The target, a CBS domain-containing protein from Microbulbifer, has this sequence: MKNLNVLQLHEFDKLVFPDEFSELSLDSPALSFMSDFKSHHPALLTRSVSALDAAQVMQAGHLSALLVLDREGVFTGLLTADDISYQRVMQRVAEGVPRQELTVGDLMRARSELKILSYQQVEKSSIRDVLEAMRRQGQRDCLVVDLHNHHVRGLICASEVGKRLHADIQINAVPTFADIQRAVSPAH

The starting binder is an antibody Fv: VH: QVQLQESGGGLVNLGGSMTLSCVASGFDFLFDILSWVRQTPEKTLELVAAIFLGLNLTYYPDTLKGRVTISRDNAKKTLYLQMSSLNFEDTALYYCARLNLETNYLDYWGQGTTVTVSS VL: DIELTQSPPSLPVSLGDQVSISCRSSQSYDSYLASDYLHWYLQKPGQSPKLVIYKVSNLASGVPDRFSGSGSGTDFTLKISRVAAEDLGLYFCSQQLFLSYTFGSGTKLEIK

The predicted pose of the binder on its target:
């Protein structure tokens, strides 16, 4: 049981309002950029669901990501809105997958391709620290994992970080964390 | 084993309301769509309402919006259809059906419950 | 909403005949992700509908190869190369986009 000190309101204590919390910077807490699965239920689909149905689930549910399971409930991959973009779909079609046969499994990032950060470290870090940690990984997103409880806690997407930091993205592809870091660094 | 059993049909008055039930079991609730599909006396099939169980997302055809509600009671494993302002065109055999999102077609249908609208 | 127009509404046949049933969609599904989610169902008297063909041309499990499906865009066709007694009944095409789906008006395949 924690002991809480009951205090009087001090004359220098002031009210704050939501618009005073609206701007994020490189020094902002990394958790401010995480899609927290403890707060927002991710959609769960299997790899054989069509790409179209997956996109409809994301749109209808206002979701940026789907967690991909097998029939036994084992996590097999991640599908984000960036993974089903027109560019990514046409790349897979050019590689020989018929467009009308595209599935979640064809577009997803397999679990073996995913990089993670520890929740314990991320909760003590700024988004600057996340960008530096991920800059050489070539990744567009990372999962945040509570390593003590073995829980996947959330997801950080480079494209969303860039949007929240108002980064000027100068590439034709879905950005990586390295792309975001270059765009937001003072010296480039 | 997937099982669907409808009930609640019968004779209803013009302008009245109805509630149909479907006891549904043997589903993976994260991946399934349950729906009400009706067959008119002319044998036409019409979607009445659908629900995606994983996110509790609902759909109604434009012609039925405003007087139809689909809902589910998880504890009773029961799907409901509520319909109001009934007219003669609502006379039909009402099926409860499952769509498997992985295959994209209706693979299980109940036996149906008949609703007859009279004056 | 998509509308499906099915023809003919009735198709009297002799056993052994080759038949075709047409289904026309009011609009082509225009998305870079997928198209042509058109299915065919058969309903026998006193029974609920059962899948015959899914995704335009794929036979459902247990369906004999005398059945075939074809089409693209807005025009789709079900063919039966040699009609058998167990093929008689009411045929429906269906098209779906996630939670939204539509059925054709139906074609009754019956003996002359």
């Amino acid at each position: 049981m924690k002991n809480l000190n009951v205090l009087q309101l001090h004359e220098f204590d002031k009210l704050v309002f939501p618009d005073e919390f609206s701007e994020l910077s490189l020094d902002s807490p990394a958790l401010s950029f995480m899609s927290d699965f403890k707060s927002h239920h991710p959609a769960l689909l299997t790899r054989s669901v069509s790409a179209l149905d997956a996109a409809q689930v994301m749109q209808a549910g206002h979701l940026s990501a789907l967690l991909v399971l097998d029939r036994e409930g084992v996590f097999t991959g991640l599908l984000t809105a960036d993974d089903i973009s027109y560019q990514r779909v046409m790349q897979r079609v050019a590689e020989g997958v018929p467009r009308q046969e595209l599935t979640v499994g064809d577009l997803m990032r397999a679990r073996s391709e995913l990089k993670i950060l520890s929740y314990q470290q991320v909760e003590k870090s700024s988004i600057r620290d996340v960008l530096e940690a991920m800059r050489r990984q070539g990744q567009r997103d990372c999962l945040v994992v509570d390593l003590h409880n073995h829980h996947v806690r959330g997801l950080i997407c480079a494209s969303e970080v860039g949007k929240r930091l108002h980064a000027d993205i100068q590439i034709n592809a879905v950005p990586t964390f390295a792309d975001i870091q270059r765009a937001v660094s003072p010296a480039h | 084993q997937v099982q669907l059993q409808e009930s609640g049909g019968g004779l209803v008055n013009l302008g009245g309301s109805m509630t149909l039930s479907c006891v549904a079991s043997g589903f993976d609730f994260l991946f399934d769509i349950l729906s009400w599909v009706r067959q008119t006396p002319e044998k036409t099939l019409e979607l009445v309402a659908a629900i995606f169980l994983g996110l509790n997302l609902t759909y109604y055809p434009d012609t039925l919006k405003g007087r139809v509600t689909i809902s589910r009671d998880n504890a009773k494993k029961t799907l409901y259809l509520q319909m109001s302002s009934l007219n003669f065109e609502d006379t039909a055999l009402y099926y409860c059906a499952r769509l498997n999102l992985e295959t994209n077609y209706l693979d299980y249908w109940g036996q149906g419950t008949t609703v007859t609208v009279s004056s | 909403d998509i509308e499906l127009t099915q023809s003919p509404p009735s198709l009297p046949v002799s056993l052994g005949d080759q038949v075709s049933i047409s289904c026309r969609s009011s609009q082509s599904y225009d998305s870079y992700l997928a198209s042509d989610y058109l299915h065919w169902y058969l309903q026998k008297p006193g029974q609920s509908p059962k899948l015959v063909i899914y995704k335009v041309s794929n036979l459902a499990s247990g369906v004999p190869d005398r059945f075939s499906g074809s089409g693209s865009g807005t025009d789709f066709t079900l063919k039966i190369s040699r009609v058998a007694a167990e093929d008689l009944g009411l045929y429906f095409c269906s098209q779906q986009l996630f939670l939204s789906y539509t059925f054709g008006s139906g074609t009754k395949l019956e003996i002359k």

Binder residues are marked HC (heavy chain) or LC (light chain) and numbered sequentially along each chain; unmarked residues belong to the target. The site spans a strand at Leu44 to Thr46, a helix carrying Leu52, Asp53, Gln56 and Val57, and a patch from Ile84 to Val89. All structures and outcomes here are computed predictions, not measurements. Each trial mutates the template, the best design so far.

## Trial 1: Both CDR3 loops

HC Glu102 hydrogen-bonds to Thr46 and Ser48 and pairs with Arg71, while HC Thr103 and LC Gln96 make no steady contact. What does HC Glu102→Asp/HC Thr103→Asp/LC Gln96→Arg do?

The variant scores above the start and becomes the template. HC Asp102 keeps only the Thr46 bond and HC Asp103 stays free, but LC Arg96 forms a salt bridge with Asp53. That charge pair may explain the gain, though it is not tested alone.

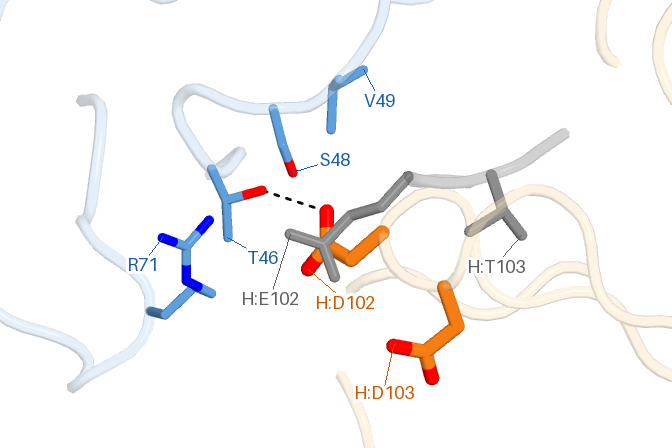
HC Glu102→Asp/HC Thr103→Asp near Thr46, Ser48 and Arg71, with old side chains gray, new ones orange and target residues blue. These views use one predicted model apiece and draw its polar contacts as dashes; only those that persist from model to model count as bonds in the text.

## Trial 2: Two small polar residues

HC Leu30 grazes Leu44, and LC Arg96 pairs with Asp53. How does HC Leu30→Asn/LC Arg96→Ser fare?

It scores far below the template, with no reliable pose. Serine cannot form the salt bridge and asparagine is less hydrophobic than leucine, so either could contribute.

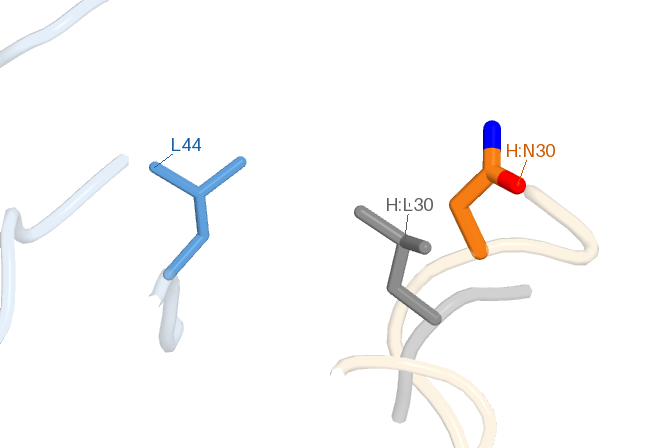
HC Leu30→Asn beside Leu44.

## Trial 3: Two aromatic positions

HC Phe52 rests on Val57. LC Tyr32 lies against Ser85, Tyr86 and Val89 and hydrogen-bonds to the Ile84 backbone. What follows from HC Phe52→Pro/LC Tyr32→Met?

The model cannot place this variant confidently, and it scores far below the template. Two packing rings are gone, and proline may also distort CDR-H2.

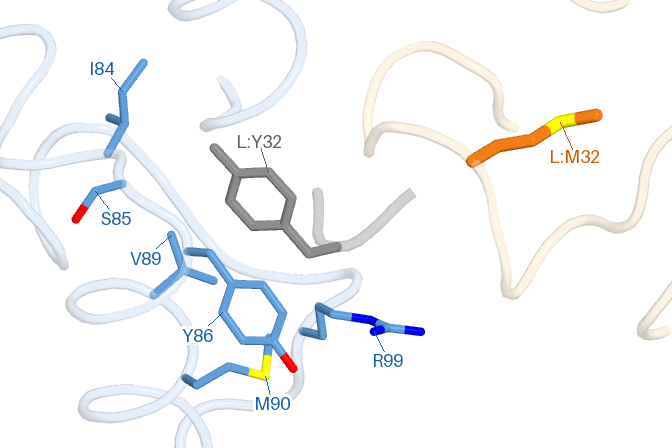
LC Tyr32→Met with Ile84, Ser85, Tyr86 and Val89.

## Trial 4: An isomer and a hydroxyl

HC Leu30 just reaches Leu44, and LC Tyr32 both packs and bonds at the Ile84 to Val89 patch. Does HC Leu30→Ile/LC Tyr32→Phe change anything?

It scores about level with the template, which stays. HC Ile30 packs against Leu44, and LC Phe32 keeps the ring contacts without the hydrogen bond. The hydroxyl looks dispensable, unless the isoleucine offsets its loss.

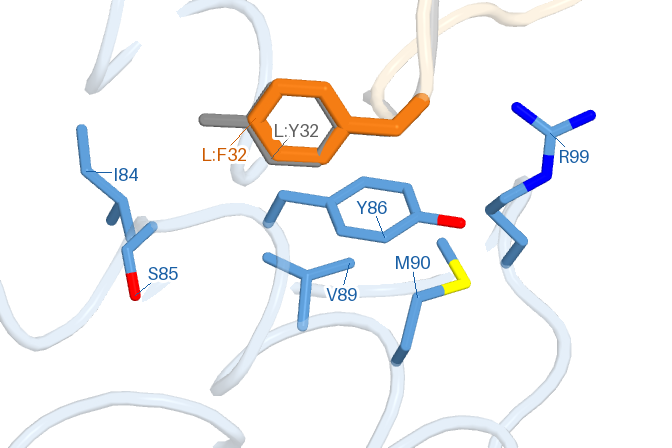
LC Tyr32→Phe with Ile84, Ser85, Tyr86 and Val89.

## Trial 5: Three loops

HC Leu55 touches Ala43, LC Tyr37 bonds to Ser50 and meets Leu52, and LC Phe98 covers Gln56 and Val57. Where does HC Leu55→Arg/LC Tyr37→Gly/LC Phe98→Lys land?

It lands far below the template, without a dependable pose. Two nonpolar contacts become charged and a third side chain disappears, which probably costs too much packing.

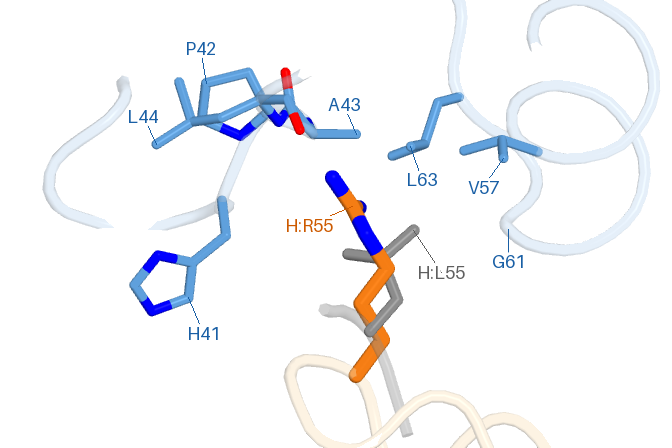
HC Leu55→Arg near Ala43 and Leu63.

## Trial 6: Neighbors in CDR-L1

LC Leu33 nestles against Ala51, Leu52 and Val89, while LC Ala34 brushes Arg99 and Gln100. What comes of LC Leu33→Asp/LC Ala34→Gly?

No convincing complex emerges, and the pair scores far below the template. Aspartate likely suits these nonpolar surroundings poorly, and glycine may loosen the loop.

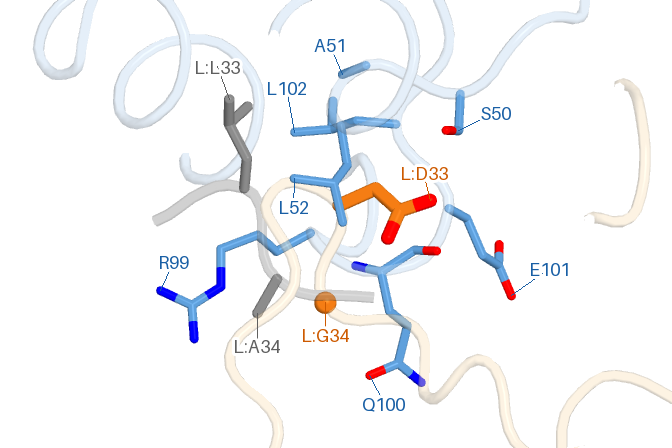
LC Leu33→Asp/LC Ala34→Gly with Ala51, Leu52, Arg99 and Gln100.

## Trial 7: An acid and a ring

Neither HC Asn104 nor LC Asp36 has a steady target contact in the template. Does HC Asn104→Glu/LC Asp36→Tyr matter?

The pair scores above the template and replaces it. Yet HC Glu104 sits close to the like-charged Asp53, LC Tyr36 only skims Leu52, and LC Tyr37 loses its bond to Ser50. These contacts do not explain the gain.

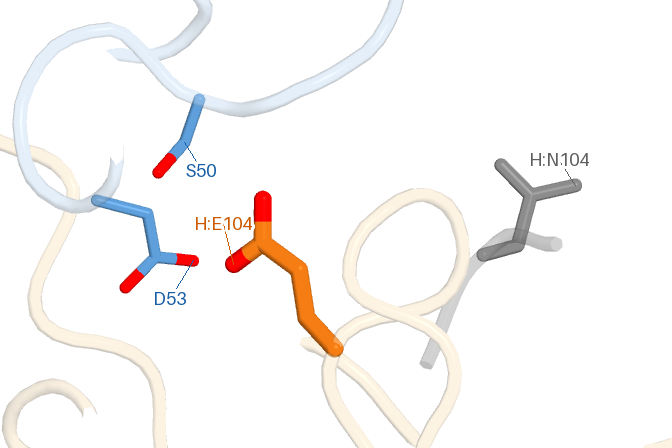
HC Asn104→Glu near Ser50 and Asp53.

## Trial 8: Tryptophan and histidine

LC Ala34 now lies against Arg99, and LC Phe98 against Gln56 and Val57. How does LC Ala34→Trp/LC Phe98→His compare?

It scores far below the template, its placement uncertain. Tryptophan may crowd the space that alanine fills, and histidine offers Val57 a more polar ring.

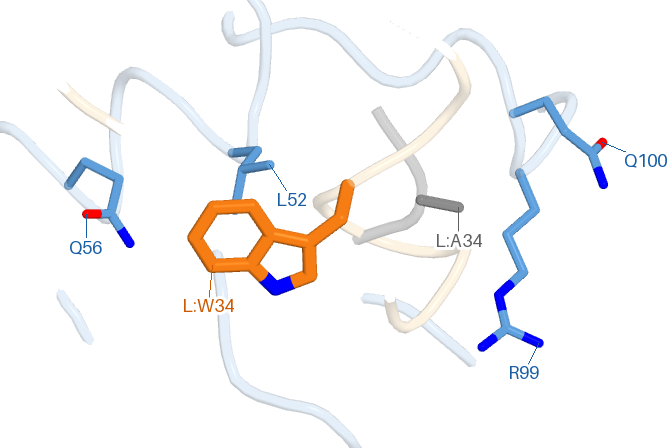
LC Ala34→Trp with Leu52, Arg99 and Gln100.

## Trial 9: A stretch of CDR-L1

LC Tyr32 bonds to Ile84 and Tyr86 and packs across their patch, LC Leu33 contacts Ala51 and Leu52, and LC Ser35 grazes Leu52. What about LC Tyr32→Asn/LC Leu33→Arg/LC Ser35→Met?

This variant scores below the template, though it keeps a pose. LC Asn32 holds Tyr86 and makes a backbone bond to Arg99, but gives up Ile84, Ser85 and Val89. LC Arg33 only brushes Arg99, LC Met35 barely reaches Leu52 and Gln100, and LC Leu97 leaves Leu52. Thinner hydrophobic packing is the likely cost.

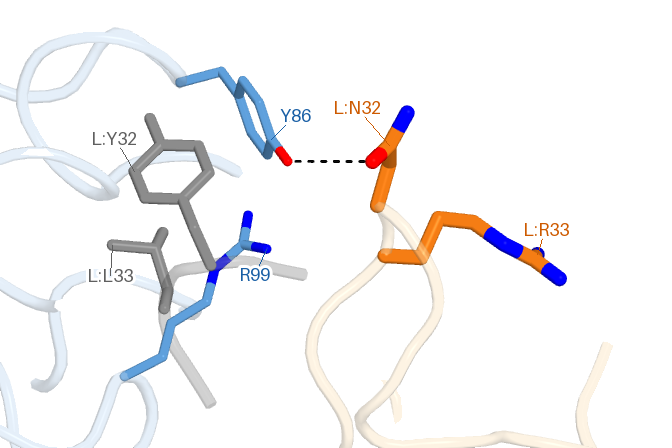
LC Tyr32→Asn/LC Leu33→Arg with Tyr86 and Arg99.

## Trial 10: Trading rings and charges

HC Asp102 bonds to Thr46, touches Ser48 and again pairs with Arg71; LC Phe98 covers Gln56 and Val57. What happens with HC Asp102→Phe/LC Phe98→Arg?

The result is far below the template, with no trustworthy pose. Both swaps plausibly mismatch their surroundings, putting a ring among polar partners and a charge against valine.

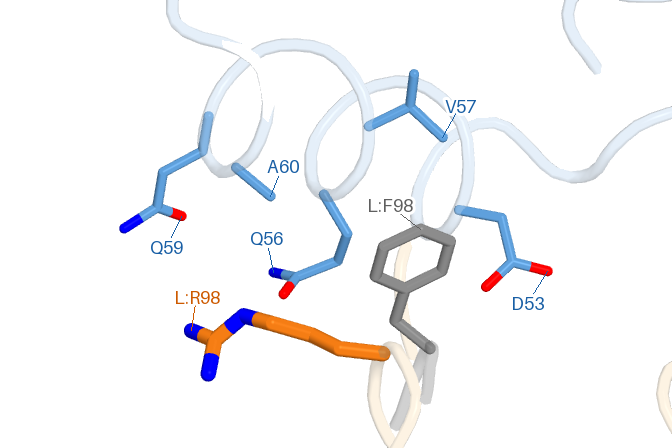
LC Phe98→Arg with Gln56, Val57 and Ala60.

## Trial 11: Moving an arginine

HC Leu30 now has no steady contact, while LC Arg96 still pairs with Asp53. What is the effect of HC Leu30→Arg/LC Arg96→Gln?

It scores far below the template and finds no confident placement. As in trial 2, the lost salt bridge is a suspect. However, both trials also make HC position 30 polar, and the starting design docks with LC Gln96.

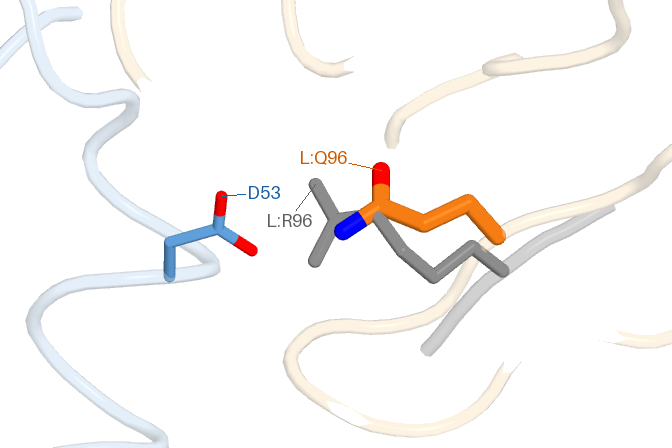
LC Arg96→Gln opposite Asp53.

## Trial 12: CDR-H1 and CDR-H3

HC Phe29 has no steady target contact, and HC Leu101 sits against Val49 and Asp53. How does HC Phe29→Glu/HC Leu101→Ile do?

Scoring above the template, it takes over that role. HC Ile101 keeps both contacts and adds Leu45, which HC Phe52 now reaches too. Fuller packing there may be the reason, although HC Glu29, which makes no steady contact, could act indirectly.

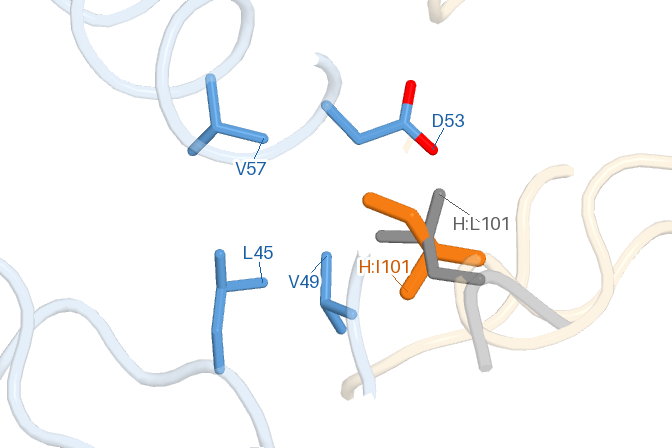
HC Leu101→Ile among Leu45, Val49, Asp53 and Val57.

## Trial 13: Glutamate and leucine

HC Ile101 touches Leu45, Val49 and Asp53. LC Tyr32 covers Ser85, Tyr86 and Val89 and bonds to Ile84, Tyr86 and Arg99. Where does HC Ile101→Glu/LC Tyr32→Leu rank?

It scores far below the template, and the model settles on no pose. Glutamate would bring an acid between nonpolar residues and Asp53, while leucine may cover less surface than the ring.

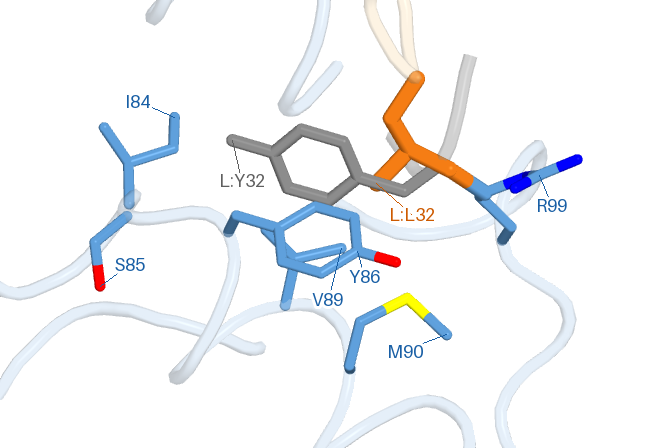
LC Tyr32→Leu with Ser85, Tyr86, Val89 and Arg99.

## Trial 14: Three packing positions

HC Leu55 meets Ala43, HC Ile101 meets Leu45, Val49 and Asp53, and LC Tyr32 spans the Tyr86 patch. What does HC Leu55→Tyr/HC Ile101→Pro/LC Tyr32→Met bring?

The variant falls far below the template, with no credible pose. Proline may reshape CDR-H3, and LC Met32 recurs from trial 3, but no single mutation can be blamed.

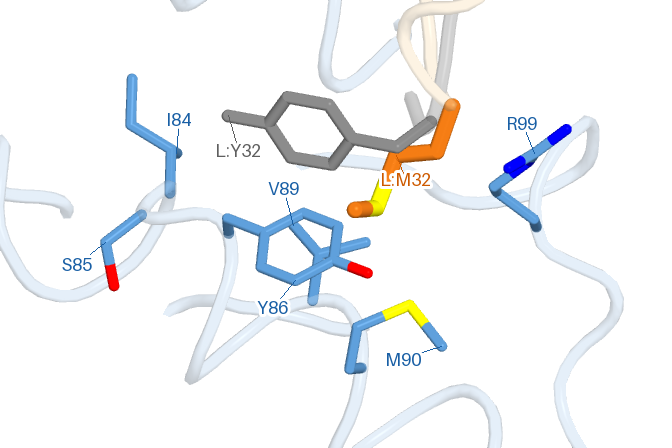
LC Tyr32→Met with Ile84, Tyr86, Val89 and Arg99.

## Trial 15: Within CDR-H3

HC Ile101 packs against Leu45, Val49 and Asp53, and HC Glu104 lies near that same aspartate. How does HC Ile101→Phe/HC Glu104→Pro turn out?

It scores below the template. HC Phe101 adds Val57, HC Pro104 removes the like-charge pairing, and binder contacts with Arg71, Ser50 and Ala60 return. Meanwhile HC Phe52 loses Leu45, HC Leu57 loses Gly61, and LC Ala34 loses Leu52. These mixed changes leave the drop unexplained.

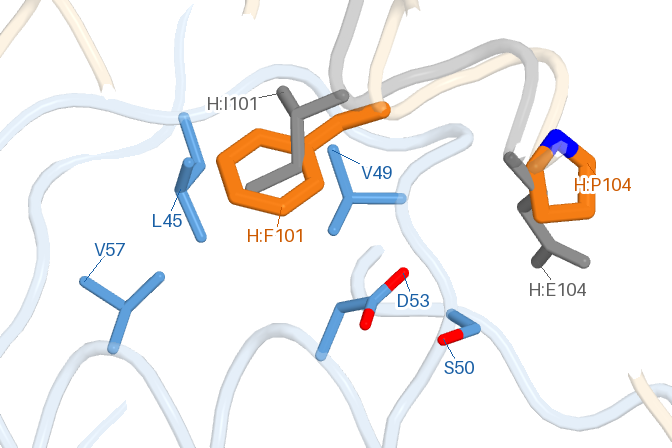
HC Ile101→Phe/HC Glu104→Pro with Leu45, Val49, Asp53 and Val57.

## What the predictions favor

The best design comes from trial 12 and carries the mutations of trials 1, 7 and 12. It scores far above the start, with a confidently predicted interface.

Its sequence is: VH: QVQLQESGGGLVNLGGSMTLSCVASGFDELFDILSWVRQTPEKTLELVAAIFLGLNLTYYPDTLKGRVTISRDNAKKTLYLQMSSLNFEDTALYYCARLNIDDEYLDYWGQGTTVTVSS VL: DIELTQSPPSLPVSLGDQVSISCRSSQSYDSYLASYYLHWYLQKPGQSPKLVIYKVSNLASGVPDRFSGSGSGTDFTLKISRVAAEDLGLYFCSQRLFLSYTFGSGTKLEIK

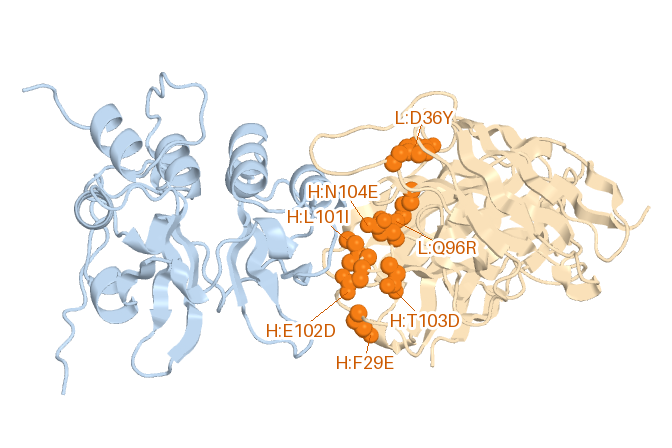
The whole final complex, with the target pale blue, the binder pale orange and side chains that differ from the start as orange spheres.

The predictions favor broad hydrophobic coverage. HC Phe31 lies along Leu44 to Thr46, HC Phe52 and HC Ile101 share Leu45, LC Leu33 and LC Leu97 meet Leu52, and LC Phe98 covers Gln56 and Val57. The Tyr86 patch appears to prefer an aromatic ring at LC position 32, either tyrosine or phenylalanine. The favored polar partners are LC Arg96 for Asp53 and an acid at HC position 102 for Thr46 and Ser48.

The predictions argue against charges at the packing positions, prolines in CDR-H2 or CDR-H3, and giving up LC Arg96. Since every trial combines mutations, each preference remains an inference.